# A minibinder against a Microbacteriaceae cupin domain

The starting design is a 68-residue minibinder that lays its first two helices against the target, an (S)-ureidoglycine aminohydrolase cupin domain-containing protein from Microbacteriaceae.

Target: MSELLPAGTNAAVRATETGIELEAVPTADVVAGDPRQGIAELGTIGDCEAGIWELREGTTTDTEVDELFVVLSGGATIELLDGPGVEAGTVFEVAAGDVMRLVAGTRTKWTVPDHIRKVYLSEQ

Starting binder: QSEFDRVMREEMEKHYEIARENTGQSRRFLRDYLRLKAELRAQGGLSPEELRRQVSERLAEIVARLAQ

Backbone model:
Amino acid sequence: MSELLPAGTNAAVRATETGIELEAVPTADVVAGDPRQGIAELGTIGDCEAGIWELREGTTTDTEVDELFVVLSGGATIELLDGPGVEAGTVFEVAAGDVMRLVAGTRTKWTVPDHIRKVYLSEQ
Amino acid sequence: QSEFDRVMREEMEKHYEIARENTGQSRRFLRDYLRLKAELRAQGGLSPEELRRQVSERLAEIVARLAQ
């Protein structure tokens, strides 16, 4: 797997149409369904890495890193479960065009009714 | 290819639990795992036994690196 937009190049990709190979989310992270996910790597900017991530129908948990993402298509309900300064049970609903920040150490639950595809920039 | 996928998956699941507990870097583990999977698929030619040994060693190295 190689970076689509390596540092030091002037290039573009159509992130909404980039092919992404999907595989089952690790069993430890599955709450319901048979969710599948995948990543296409874009590249780095400073100490951050960028990529395209897709998650299909199902419910999963995760531990987040510092990240900003924009939703390209689909959507999800994201519940905050725990973390620094987190009020447990706080819910965000995101859809195409929305931008969200995730704070490192936050535990989240993602409920995806169909799919969600996002472009992200996260600290390495 | 089913057997390749099975071996890769089994080793990933085993090491993923260790990575979560020891590093908190599950996203980076999965990225590095996917890179390794693509590399080994392109290489080909390993028996399931040889594949499992290589994958186990390489994933342990990834976990150790992420724990630093």
């Amino acid at each position: 797997m190689s970076e689509l937009l390596p540092a030091g190049t002037n290039a573009a990709v159509r992130a909404t149409e980039t092919g992404i190979e999907l595989e089952a989310v690790p069993t430890a992270d599955v709450v319901a369904g048979d969710p599948r996910q995948g990543i296409a790597e874009l590249g780095t900017i400073g100490d951050c890495e960028a990529g395209i991530w897709e998650l299909r129908e199902g419910t999963t948990t995760d531990t987040e890193v510092d990240e900003l993402f924009v939703v390209l298509s689909g959507g999800a309900t994201i519940e905050l479960l725990d973390g620094p300064g987190v009020e447990a049970g706080t819910v965000f609903e995101v859809a195409a065009g929305d931008v969200m920040r995730l704070v490192a150490g936050t535990r989240t639950k993602w409920t995806v009714p169909d799919h969600i595809r996002k472009v992200y920039l996260s600290e390495q | 290819q089913s057997e390749f996928d099975r071996v890769m998956r089994e080793e990933m699941e085993k090491h993923y639990e260790i990575a979560r507990e020891n590093t908190g870097q599950s996203r980076r583990f999965l990225r590095d795992y996917l890179r390794l999977k693509a590399e080994l698929r392109a290489q080909g030619g390993l028996s399931p036994e040889e594949l499992r040994r290589q994958v186990s060693e390489r994933l342990a190295e990834i976990v150790a690196r992420l724990a630093q």

The binder's first helix follows the target from A24 to D29, while its second offers basic side chains to target E21, E23, E41, E49 and E67. All structures and effects here come from a prediction model rather than measurement, and real binding may differ. Each variant is built on the best design so far, the template, and compared with it.

## Q to P at position 25

Adding this mutation should make binding tighter. Q25, in the loop before the binder's second helix, has no stable contact, whereas proline rests against target T63 and V65. Binder S26 gains a backbone hydrogen bond to target D62, although binder R9 and R28 lose their bonds to the target backbone. Proline may both add nonpolar contact and steady the turn. This variant becomes the template.

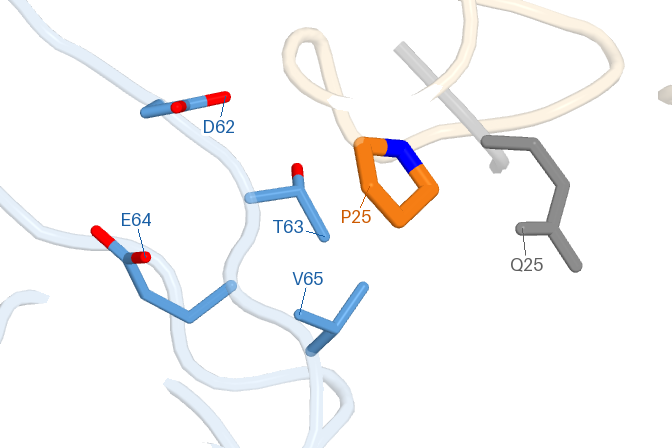
Q to P at position 25 near target T63 and V65, with the old side chain gray, the new one orange and target residues blue. Dashes in these pictures mark polar contacts in a single prediction; the text follows the consensus of the predictions, so the two can differ.

## Y to M at position 16, E to D at position 17

With these first-helix mutations, the binder is expected to bind less tightly. Y16 lies against target P26, A28 and D29 and hydrogen-bonds to D29; methionine keeps only the P26 contact. Position 17 merely loses a glancing touch on target A28, so the missing tyrosine is the likelier cause.

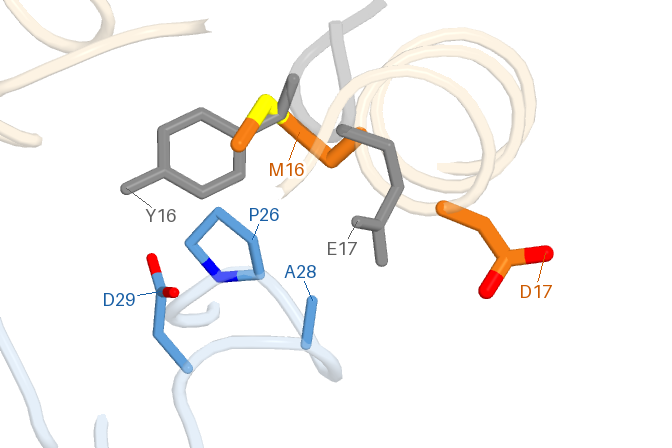
Y to M at position 16 and E to D at position 17, with target P26, A28 and D29.

## R to Y at position 20, R to S at position 27

This variant is predicted to perform worse than the template. Tyrosine keeps the contact with target A28 but loses the salt bridge to D29. Serine hydrogen-bonds to target D62 and T63 but no longer reaches E67 or Y120. Either loss could be responsible.

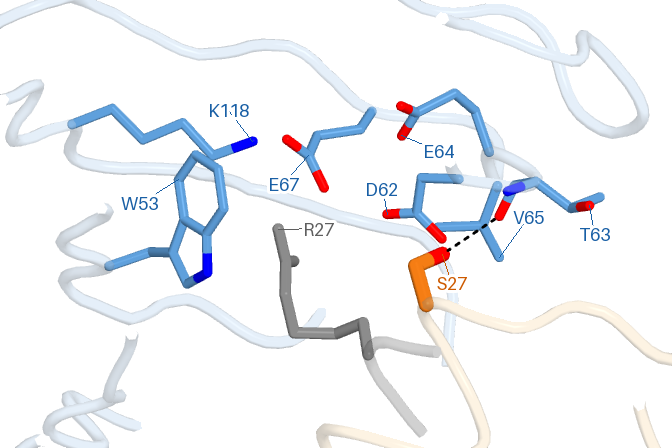
R to S at position 27, with target residues including D62, T63, E67 and K118.

## L to R at position 30

This mutation should make binding much weaker. L30, on the second helix, sits against target Q37. Arginine hydrogen-bonds to Q37, touches I39 and forms a salt bridge with D62, but binder S26 loses its backbone bond to D62 and binder R27 leaves target Y120. The new polar contacts probably cannot pay for confining a charge here and disturbing its neighbors.

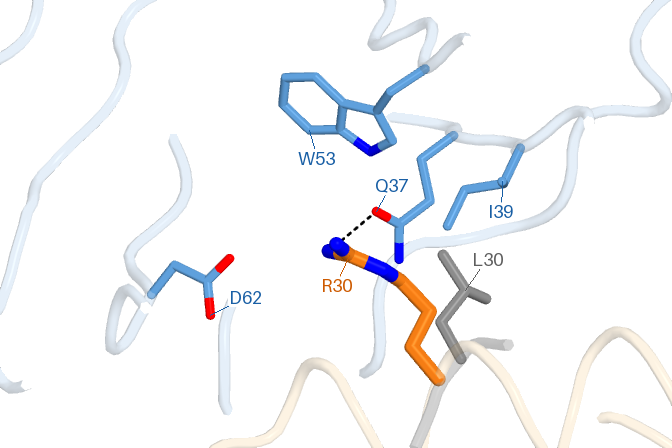
L to R at position 30, with target Q37, I39, W53 and D62.

## M to I at position 12, R to K at position 35

With this pair, the binder is expected to bind less tightly. M12 leans on target P26, which the shorter, branched isoleucine only grazes. Lysine preserves the salt bridge to target E41, while binder A38 loses contact with target M1. Looser packing is a plausible cause, but neither mutation is tested alone.

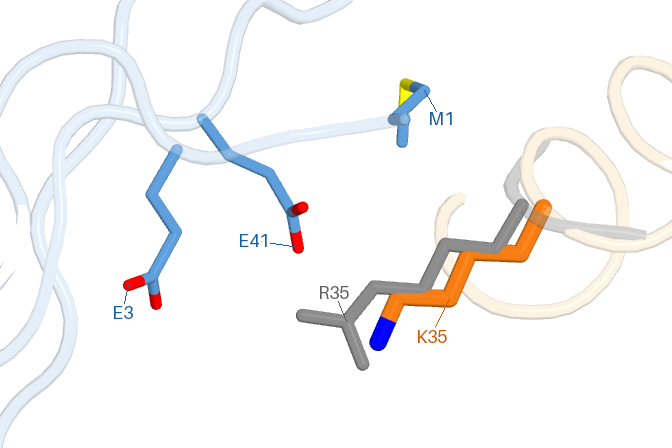
R to K at position 35, with target M1, E3 and E41.

## Y to K at position 33

This variant is predicted to perform on par with the template. Y33, on the second helix, only brushes target E23, and lysine forms a salt bridge with it. Binder K37 gains a bridge to target E21, but it and binder L34 lose packing against E23. The gains and losses may cancel.

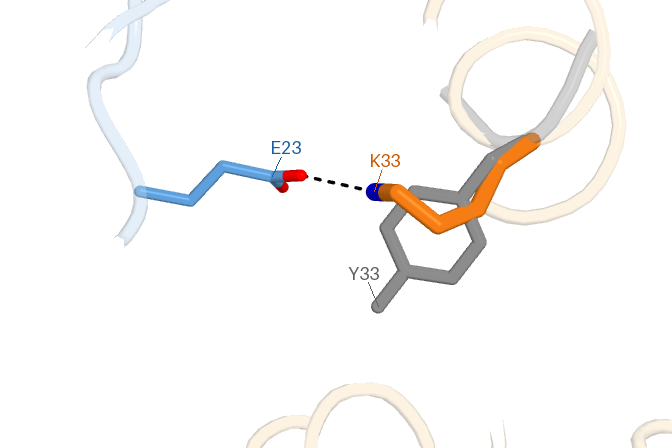
Y to K at position 33, with target E23.

## R to Q at position 41

This mutation should leave binding about the same. Glutamine gives up the salt bridge to target E21 and finds no replacement. That ion pair, at the far end of the second helix's contact surface, apparently contributes little.

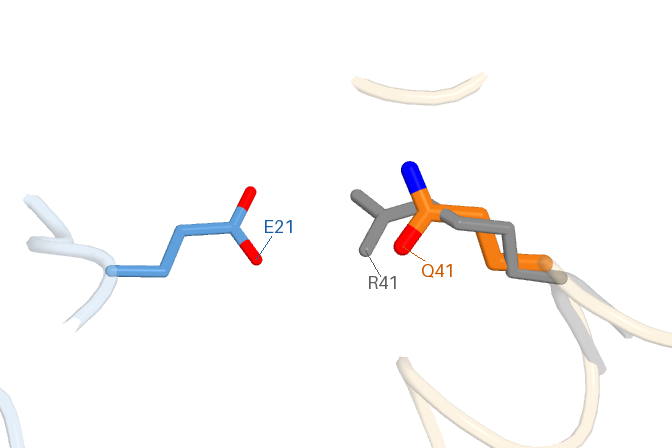
R to Q at position 41, with target E21.

## S to Y at position 26

With tyrosine here, the binder is expected to bind far less tightly. S26 opens the second helix and hydrogen-bonds to target D62 through both side chain and backbone. Tyrosine keeps only the backbone bond and puts its ring against target P26 and Q37. Binder E13 and Y16 lose packing against target T27 and A28, respectively, suggesting that the bulk unsettles the first helix too.

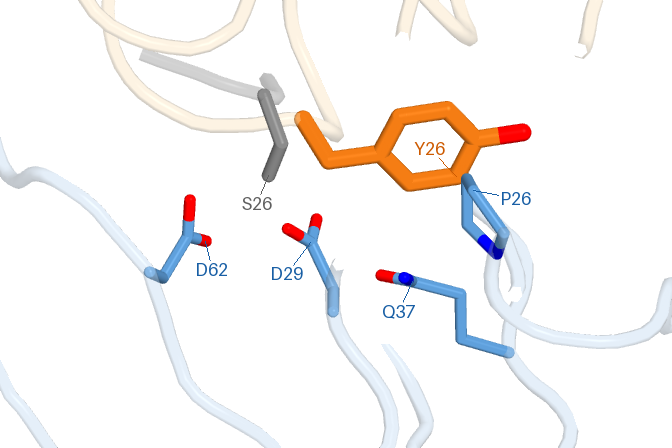
S to Y at position 26, with target P26, D29, Q37 and D62.

## E to K at position 17

This variant is predicted to match the template. Glutamate scarcely reaches target A28 and lysine makes no lasting contact, so charge here seems unimportant. That supports attributing the earlier loss to position 16.

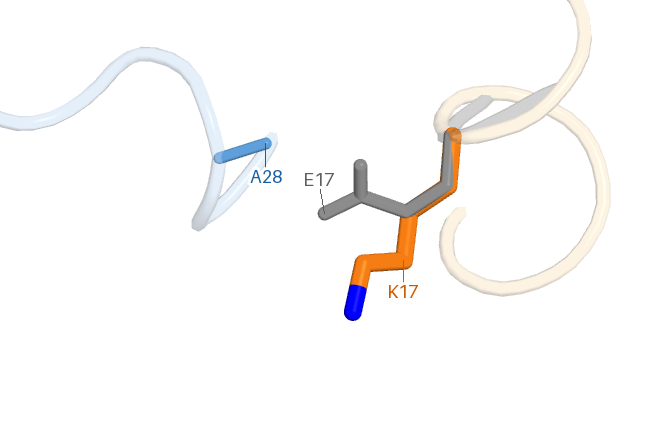
E to K at position 17, with target A28.

## G to I at position 24, R to V at position 31

Adding these mutations should make binding tighter. In the loop, isoleucine loses glycine's faint contact with target T63. R31 lies against target I39 and forms a salt bridge with E49, whereas valine only skims target M1, I39, E41 and Y120. Binder R28 gains contact with target V65. A compact nonpolar residue may fit better beside I39 and Y120, but the contacts do not clearly explain the gain, and neither mutation is isolated. This variant becomes the template.

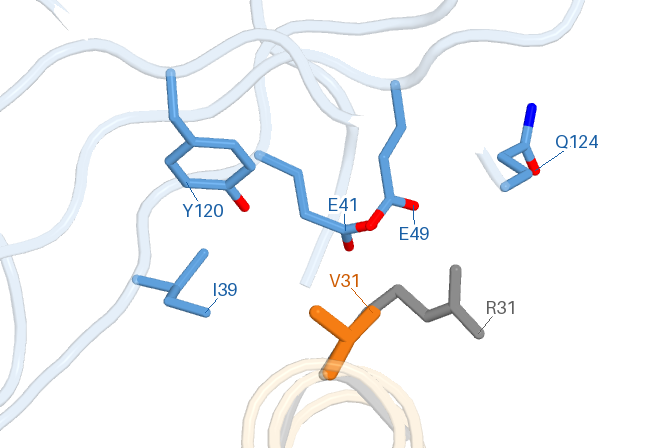
R to V at position 31, with target I39, E41, E49, Y120 and Q124.

## L to F at position 30

With phenylalanine, the binder is expected to bind just as tightly. Leucine now contacts target Q37 and I39; the ring keeps both and adds G38. The site has room for a larger side chain, suggesting that arginine's problem was charge more than size.

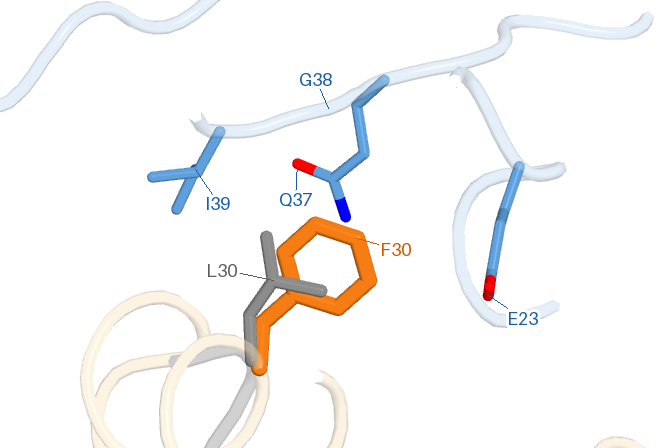
L to F at position 30, with target E23, Q37, G38 and I39.

## R to H at position 9, L to F at position 30

This variant is predicted to perform on par with the template. Arginine and histidine alike only graze target A24, and F30 again covers target Q37 to I39. Binder D5 comes near the like-charged target E21 without an evident net cost.

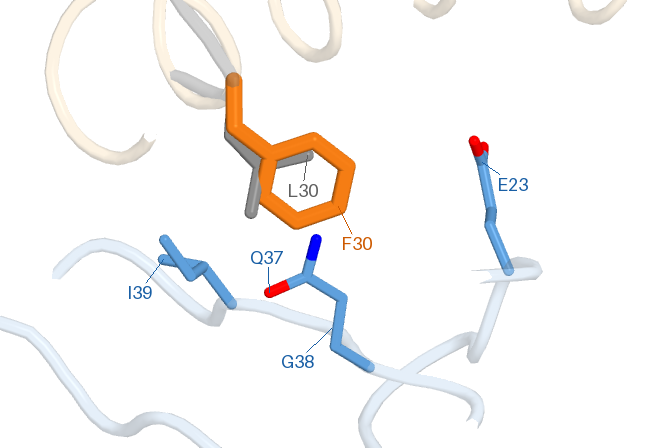
L to F at position 30 in the double mutant, with target Q37, G38 and I39.

## R to Q at position 27

This mutation should make little difference to binding. Arginine forms a salt bridge with target E67 but sits near the positive K118. Glutamine avoids that repulsion, hydrogen-bonds to target E67 and S122, and stays against Y120. Reaching these residues, which serine did not, may matter more than charge.

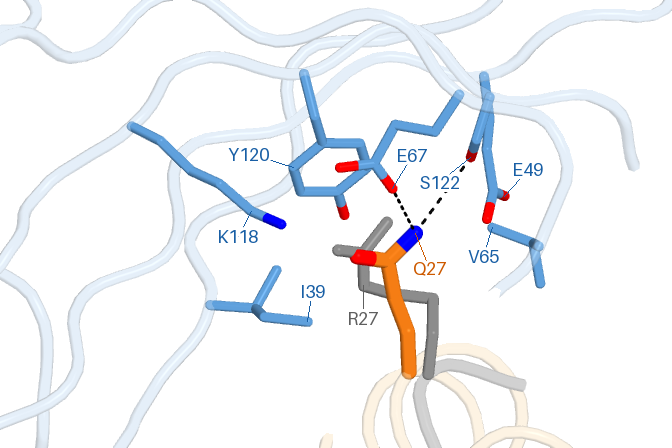
R to Q at position 27, with target residues including E67, K118, Y120 and S122.

## R to K at position 20, V to I at position 31

With both mutations, the binder is expected to bind about as tightly. Lysine retains the salt bridge to target D29, still near the positive R107, and hydrogen-bonds to the A28 backbone. Isoleucine meets target I39 more firmly than valine, and binder R27 gains contacts with target E49 and S122. Both mutations conserve the chemistry, which may explain the tie.

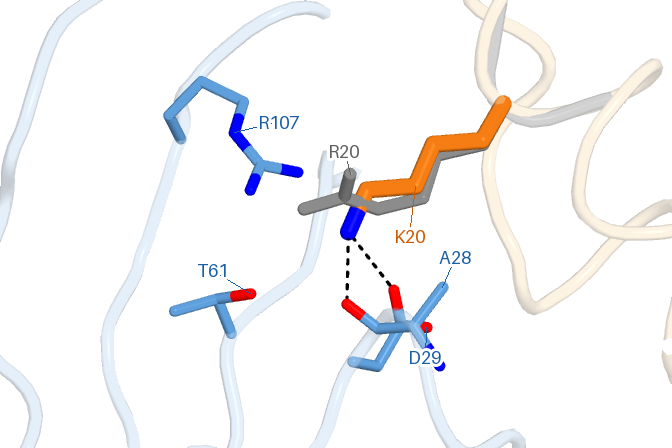
R to K at position 20, with target A28, D29, T61 and R107.

## R to Q at position 28

This variant is predicted to equal the template. Both side chains rest against target V65, a contact that needs no charge.

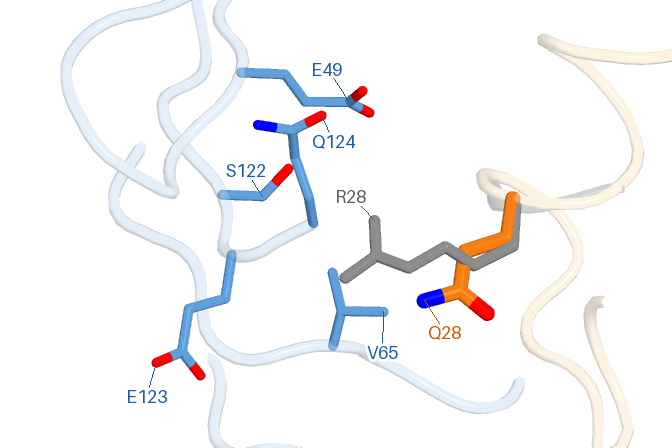
R to Q at position 28, with target residues including V65, E123 and Q124.

## T to G at position 23, L to F at position 30

These mutations should leave binding essentially unchanged. T23, in the loop, has no stable contact, and glycine just brushes target T63. F30 repeats its contacts with target Q37 to I39. The template stays.

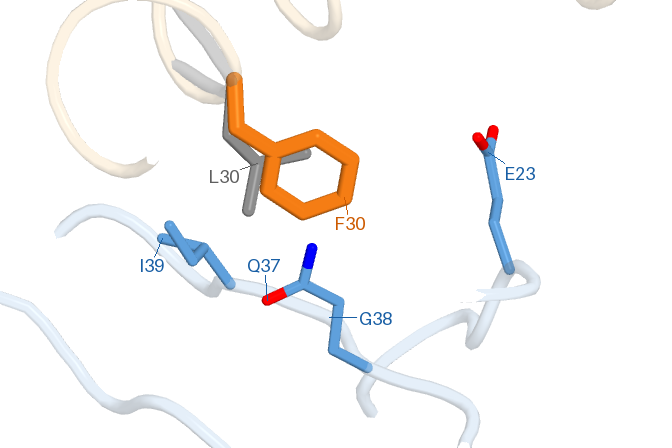
L to F at position 30, with target E23, Q37, G38 and I39, in the variant that also changes position 23.

## The final design and what the target wants

The best design carries G to I at position 24, Q to P at position 25 and R to V at position 31. It is predicted to bind far better than the start, with a confidently modelled interface.

Final binder: QSEFDRVMREEMEKHYEIARENTIPSRRFLVDYLRLKAELRAQGGLSPEELRRQVSERLAEIVARLAQ

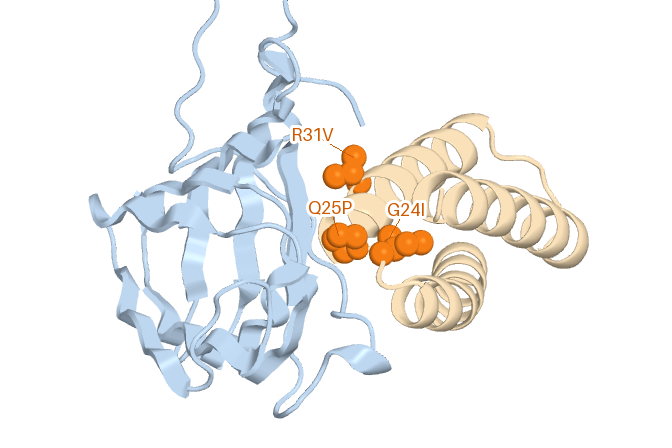
The final complex, with the target pale blue, the binder pale orange and side chains that differ from the start as orange spheres.

On the binder's first helix, the predictions favor M12 and Y16 against target P26, with the tyrosine and a basic residue at position 20 engaging target D29, though these positions were changed only in pairs. E13, never mutated, hydrogen-bonds to target T27.

Around the turn, they favor proline at binder position 25 against target V65, a small hydrogen-bonding serine at 26 for target D62, and a long polar side chain at 27 reaching target E67 and Y120. Near target I39, leucine or phenylalanine suits position 30, and valine or isoleucine suits 31 in designs carrying I24.

The clearest things to avoid are a bulky residue at binder position 26 and arginine at 30. Positions 17, 28, 33 and 41 tolerate changes in charge, so although this surface is acidic, the predictions favor a good fit around the turn over extra salt bridges.